Mutating a nanobody against Erysiphe profilin

Our target was profilin from Erysiphe: MSWQRALLGSGHVDLATIVGFEDQAIWASSKGFVPSADEIKEIISGLKQTNLDKLRVDGLYIAGERYVLTKSEDRTLIVRKGKEGVVIVKSKKAILIAHYNESMLATNCSFIVEGLADYLEKQGY

Our starting binder was this nanobody, numbered sequentially along its chain: QVQLQESGGGLVQPGGSLRLSCAASGRTEPFLIDGWFRQAPGKGREFVASIRWFDGKTDYTDSVKGRFTISRDNAKNTMYLQMNNLKPEDTATYYCARSRSYSNTRDPEKYDHWGQGTQVTVSS

Predicted starting complex, target first:
Amino acid sequence: MSWQRALLGSGHVDLATIVGFEDQAIWASSKGFVPSADEIKEIISGLKQTNLDKLRVDGLYIAGERYVLTKSEDRTLIVRKGKEGVVIVKSKKAILIAHYNESMLATNCSFIVEGLADYLEKQGY
Amino acid sequence: QVQLQESGGGLVQPGGSLRLSCAASGRTEPFLIDGWFRQAPGKGREFVASIRWFDGKTDYTDSVKGRFTISRDNAKNTMYLQMNNLKPEDTATYYCARSRSYSNTRDPEKYDHWGQGTQVTVSS
């Protein structure tokens, strides 16, 4: 999908997965960065701001790796594991899940993912 | 911080062609739009063309439509402006620029980083 390639081509995202919000189907994913169905449900619960206290205690698992919740605001979750992390942003119809590595910055990754989410909403997604 | 460097300007006869390049180097901040602007002596910077990162959608000022083509090579982190059928009124210093906003992309005040400019002169 061209949206996953756009994220990866930004230079601020090294792994990306795009999930349909309604059907929870994976529309595109990077190799080795495929959330399980249970992980997707937890991501959606976090985006709805349900059970945030549980997420803060248990962490959020993505593709089998545990991340610590550092931000939950509006349509966005940011989670970290050391110097790397994941930015998750919901558009109307998609969940954008973007990993940044230790040579990247969470703020730059967030800017790119939020920008794509805004673009998708203008396109009806 | 990002550094933008234009190249490919020069002197050309009317009807001729030039290809401008804009190479980005240094520590890169994220952006959403690449643009080209031009400035003739005694005038403000005029929008020429822009290209959107996520889908490659382009925009052109009316006076260059059908003659100029903006494109991008993401692997080389380089933007291009192919200028065909050049006219004397295209004479200007051409600047590349980057914007962190995909709205109002014709407005130079929405662009955060600018190159130093390359001169294009169309003269017989």
């Amino acid at each position: 999908m061209s949206w996953q390639r756009a994220l990866l081509g930004s230079g601020h995202v090294d792994l990306a997965t795009i999930v349909g919000f309604e059907d929870q189907a994976i529309w595109a994913s990077s190799k080795g960065f495929v959330p399980s169905a249970d992980e997707i449900k937890e991501i959606i619960s976090g985006l709805k701001q349900t059970n945030l206290d549980k997420l803060r205690v248990d962490g959020l698992y993505i593709a089998g790796e545990r991340y610590v919740l550092t931000k939950s605001e509006d349509r966005t979750l940011i989670v970290r594991k050391g110097k790397e992390g994941v930015v998750i942003v919901k558009s109307k119809k998609a969940i954008l899940i973007a990993h940044y590595n230790e040579s990247m910055l969470a703020t730059n990754c967030s800017f790119i993912v939020e920008g794509l989410a805004d673009y998708l909403e203008k396109q009806g997604y | 911080q990002v550094q933008l460097q234009e190249s490919g300007g020069g002197l050309v006869q009317p009807g001729g062609s030039l290809r401008l390049s804009c190479a980005a180097s240094g520590r890169t901040e994220p952006f959403l739009i690449d643009g080209w602007f031009r400035q003739a002596p005694g005038k403000g910077r005029e929008f020429v063309a822009s290209i959107r990162w996520f889908d490659g959608k382009t925009d052109y000022t009316d006076s260059v439509k059908g003659r100029f083509t903006i494109s991008r090579d993401n692997a080389k982190n380089t933007m291009y402006l192919q200028m065909n059928n050049l006219k004397p009124e295209d004479t200007a210093t051409y600047y590349c620029a980057r914007s962190r906003s995909y709205s109002n992309t014709r407005d130079p005040e929405k662009y955060d980083h600018w190159g130093q400019g390359t001169q294009v002169t169309v003269s017989s």

None of these binders was made or assayed, so every structure and every effect on binding is a prediction.

We begin with L32F/Y102M. In this variant, predicted recognition of the target was far poorer than at the start. The binder's L32, in CDR1, had rested against the target's F111, while Y102, in CDR3, had only grazed the target's G115, Y119 and K122. Afterwards, the binder could not be placed reliably. A phenylalanine may have crowded F111, but with both mutations arriving together we cannot assign the blame. We kept the starting design.

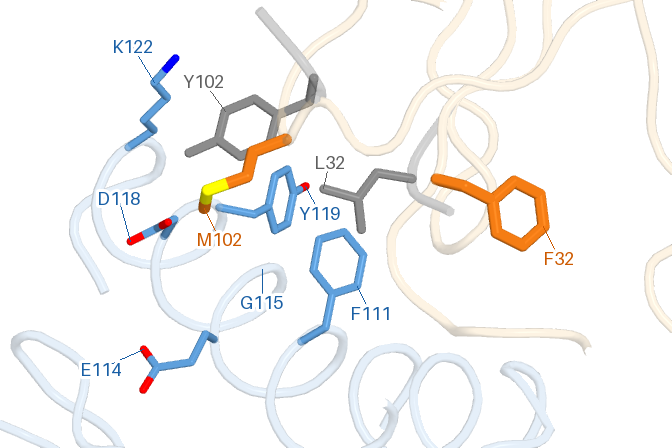
L32F/Y102M laid onto the earlier pose near target F111, G115, Y119 and K122, with old side chains gray, new ones orange and target residues blue. Throughout, dashed lines are the polar contacts of just the one model drawn; only those that persist from model to model count as bonds in the text.

Next came F31M, and the calculations suggested much poorer binding than for the starting design. This CDR1 phenylalanine had merely brushed the target's F111 and I112, yet with methionine no dependable pose emerged. Such light contacts do not explain the loss. Perhaps the ring helped hold the loop in shape.

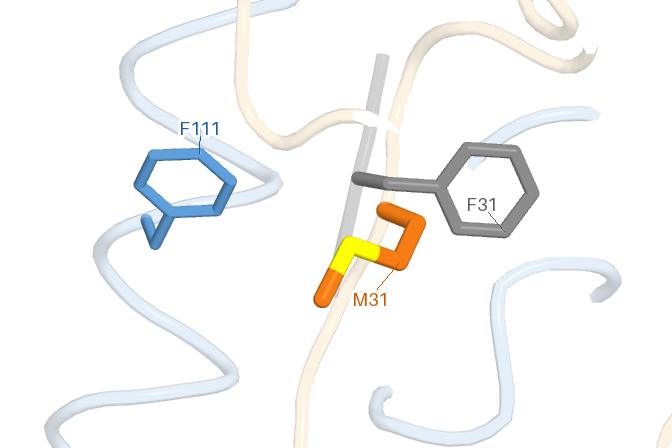
F31M in the binder, beside target F111.

With P30D/D55P, engagement with the target likely fell sharply. The binder's P30, in CDR1, had nestled among target H12, N108, F111 and I112. Its D55, in CDR2, had lain against target Y119 and hydrogen-bonded to it. The variant had no convincing placement, and either change could be responsible: aspartate brings a charge to a partly hydrophobic patch, while proline constrains the backbone and cannot make that side-chain hydrogen bond.

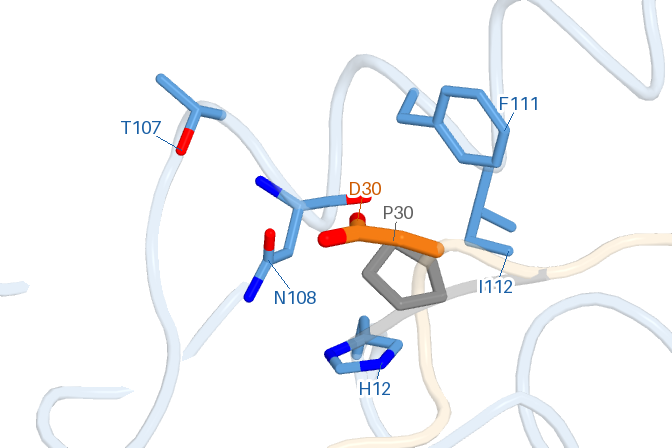
P30D laid onto the earlier pose, among target H12, T107, N108, F111 and I112.

Carrying D55R/R100I, the nanobody was probably a far weaker binder than the starting design. Again the aspartate that bonded to target Y119 was replaced, this time by a longer side chain of opposite charge. Gone too was the CDR3 arginine that had leaned on target F111. The new pose was too uncertain to interpret, and we cannot separate the two effects here.

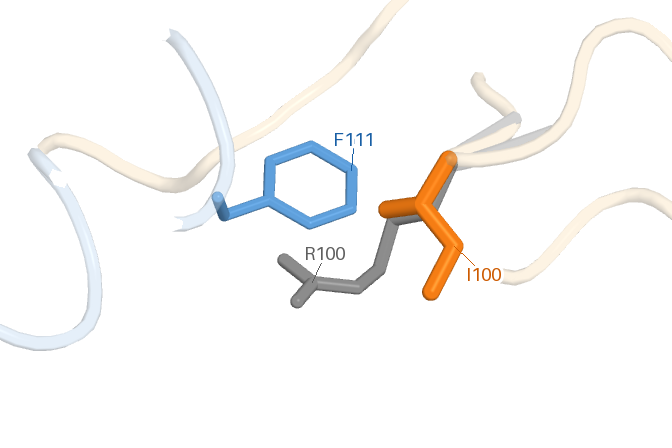
R100I laid onto the earlier pose, next to target F111.

For T28S/F54Y, the predicted effect on binding was unfavorable. T28, in CDR1, had only skimmed target H12, whereas F54, in CDR2, had been seated against target A6, G115, L116 and Y119. No trustworthy pose was found for the variant. Tyrosine's added hydroxyl may have suited that largely nonpolar seat poorly, although the serine could also have contributed. Our starting sequence was still the best design so far.

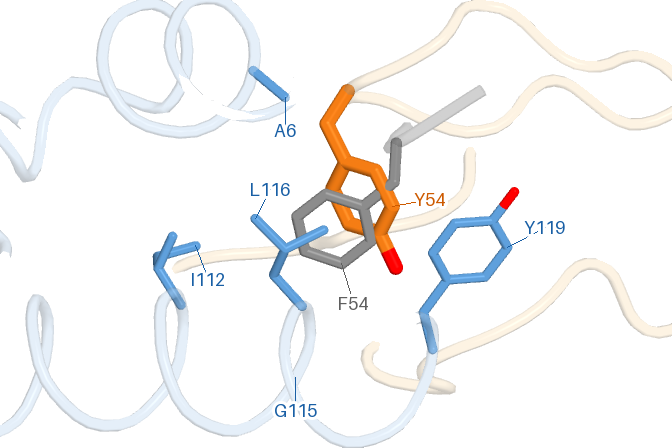
F54Y with target A6, I112, G115, L116 and Y119.

In the W53L variant, modelled recognition of the target was better. The CDR2 tryptophan had lain across G9 and S10, in a helix near the target's N terminus, and leucine kept only the contact with S10. Notice that the design improved while this residue touched less. One possibility is that the bulky indole fitted awkwardly and a smaller hydrophobic group let the loop settle. We carried W53L forward.

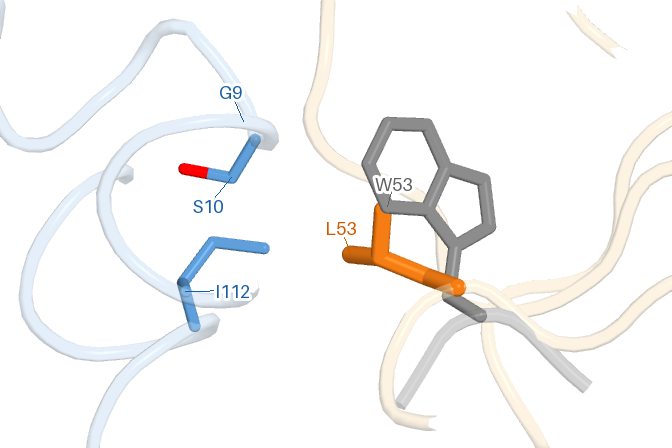
W53L near target G9, S10 and I112.

On that background, evaluating I33V/S103D suggested better binding again. Position 33, in CDR1, had no persistent contact with the target either before or after. In CDR3, S103 had none either, but the new aspartate formed a salt bridge with target K122, and the binder's neighboring Y102 now pressed against target Y119. Pairing opposite charges is a plausible reason for the gain, though neither mutation was tried alone. Both joined the best design so far.

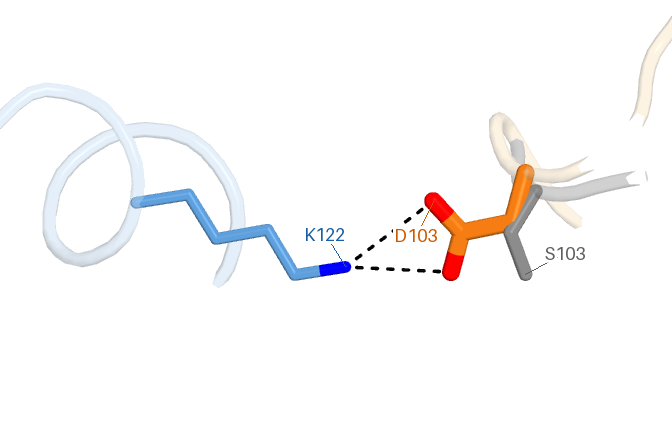
S103D in the binder, with target K122.

Then came Y102G, with which engagement with the target likely strengthened. The tyrosine had hydrogen-bonded to the target's backbone at D118 and Y119 and had rested on Y119 and K122. Glycine made no lasting contact at all, so the contacts do not account for the improvement. Losing the ring, or gaining backbone freedom, may have eased strain in CDR3. We kept the glycine.

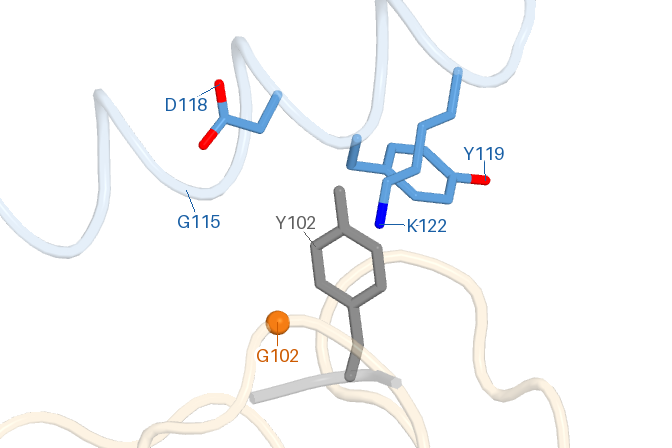
Y102G alongside target G115, D118, Y119 and K122.

With R52G, the nanobody probably bound about as well as the best design so far. This CDR2 arginine had touched target Y119, and glycine gave that contact up. It seems to have been dispensable, perhaps because the binder's F54 and D55 also met the same tyrosine. With no clear gain, R52 stayed.

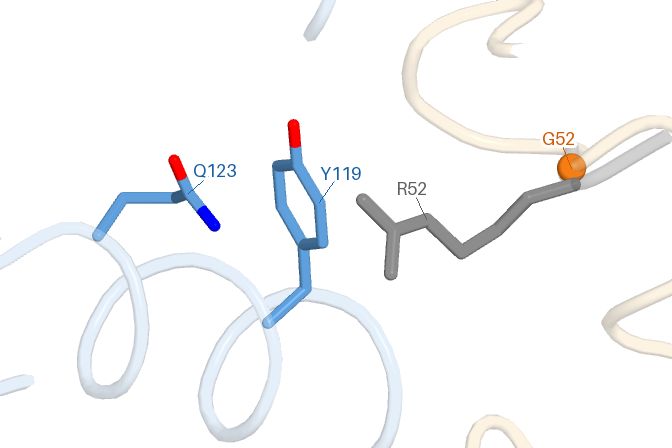
R52G near target Y119 and Q123.

For R100V, the computed effect on binding was strongly unfavorable. R100 had lain against target F111, and with valine the binder had no reliable position on the target. Arginine can lay its long chain and flat, charged tip along an aromatic ring, which a short, branched side chain cannot reproduce. Recall that isoleucine here also accompanied a large predicted loss. This single mutation isolated the position and suggested that hydrophobicity alone was not enough.

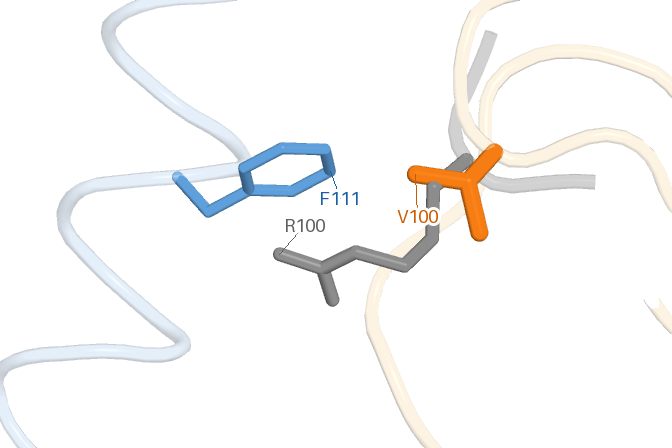
R100V in the binder, beside target F111.

In the L53V/D103Y variant, predicted recognition was much poorer. Valine lost the leucine's contact with target S10. D103, which by this stage only just reached target K122, gave way to a tyrosine that lay against that lysine but could not balance its charge. Elsewhere, the binder's F54 gained a contact with target A6, while its framework residue N74 lost one with target G9. The shorter reach at 53, the missing charge at 103, or both may have mattered. We kept neither mutation.

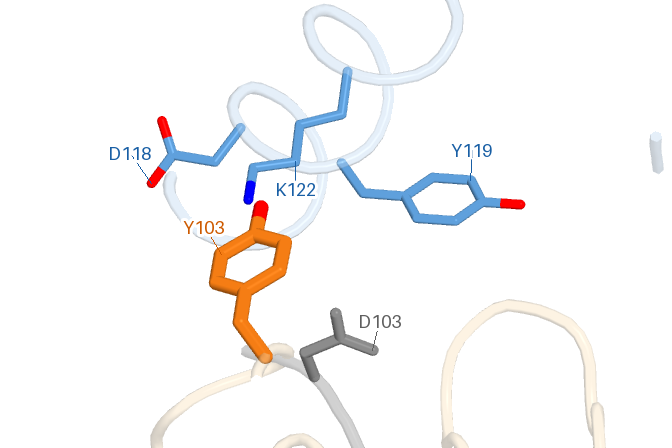
D103Y with target D118, Y119 and K122.

The calculations for G102L/N104L pointed to better binding than for the best design so far. Where glycine had offered no side chain, L102 now fitted against target D118, Y119 and K122. Position 104, also in CDR3, made no consistent contact as asparagine or as leucine. Leucine at 102 can cover a tyrosine ring and the carbon stretch of a lysine, and may have done so more comfortably than the binder's original, bulkier tyrosine. Still, an indirect contribution from L104 remains possible. Both went forward.

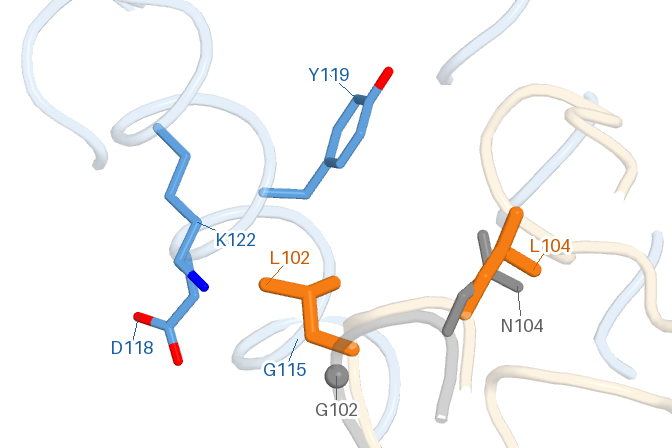
G102L/N104L with target G115, D118, Y119 and K122.

The E29L variant's engagement with the target likely held steady. Glutamate at this CDR1 position had made only glancing contact with target H12, and leucine did the same. Trading a charge for a hydrophobic group apparently mattered little at the edge of the interface, and we retained E29.

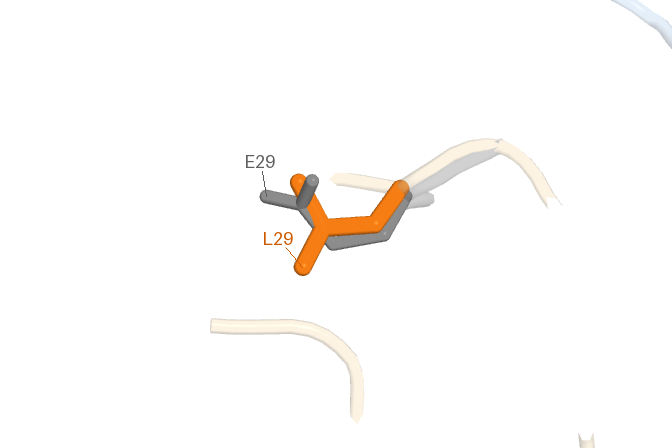
E29L in the binder, with no target residue near enough to be drawn.

Carrying T28I, the nanobody was probably a much weaker binder than the best design so far. The CDR1 threonine had lightly touched target H12 and N108. With isoleucine, the binder adopted a different pose, in which this residue just grazed target F111. These faint contacts do little to explain so large an effect, though a larger, nonpolar side chain may have altered how the loop sat. T28 remained.

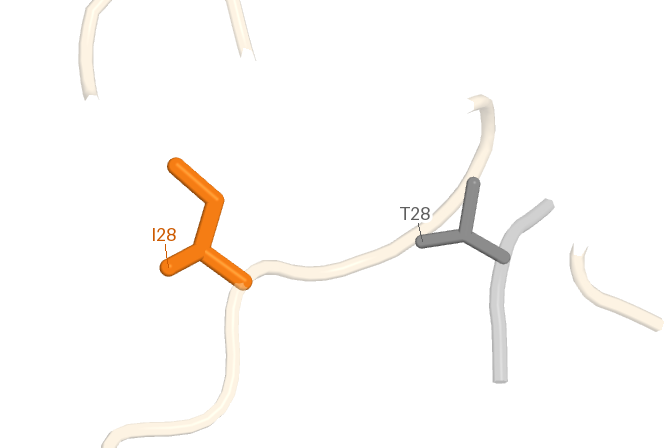
T28I with the old binder laid onto the new pose, and no target residue close enough to be drawn.

For L53T/F54Y, the expected effect on binding was heavily unfavorable. The binder's L53 had met target S10, and its F54 had sat against target I112, G115, L116 and Y119. With a hydroxyl introduced at each position, no credible pose remained. Tyrosine at 54 had now appeared in two variants predicted to bind worse, as had a short, branched residue at 53. Each always came with another mutation, so we can suspect both without singling out either.

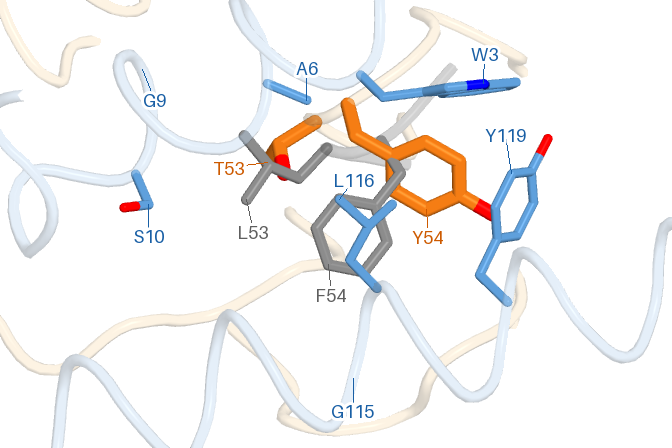
L53T/F54Y laid onto the earlier pose, near target A6, G9, S10, G115, L116 and Y119.

The best design overall therefore carried I33V/W53L/Y102L/S103D/N104L, and it was predicted to bind far better than the start, with a confidently modelled interface. Here is its sequence: QVQLQESGGGLVQPGGSLRLSCAASGRTEPFLVDGWFRQAPGKGREFVASIRLFDGKTDYTDSVKGRFTISRDNAKNTMYLQMNNLKPEDTATYYCARSRSLDLTRDPEKYDHWGQGTQVTVSS

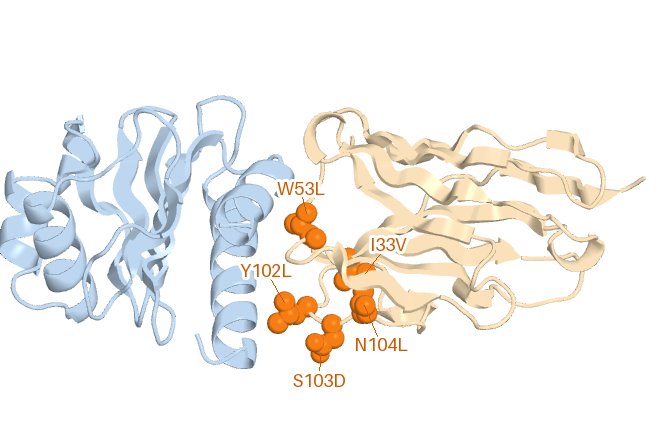
The whole final complex, with the target pale blue, the binder pale orange and the side chains that differ from the start as orange spheres.

So what does this profilin want from a binder? The predictions favor covering its helical surface from N108 to K122, largely with nonpolar contacts. Around target F111, they favor the binder's proline at 30, leucine at 32 and long arginine at 100. Further along, they favor phenylalanine at 54 against target I112, G115, L116 and Y119, with aspartate at 55 hydrogen-bonding to Y119. Of these binder positions, only 100 was tested alone. They also favor leucine over tryptophan at 53, against target S10, and, on the evidence of paired mutations, leucine at 102 beside an aspartate at 103 that pairs with target K122. The binder's R27 and N74 added contacts with target L105 and G9, respectively, but were never varied.

The predictions argue against short, branched side chains at binder position 100 and, less certainly, at 53. They also cast doubt on a charge at 30, a hydroxyl at 54, and giving up the aspartate at 55 or 103. Finally, they favor keeping T28 and F31, where a single mutation was costly even though the original residue hardly touched the target.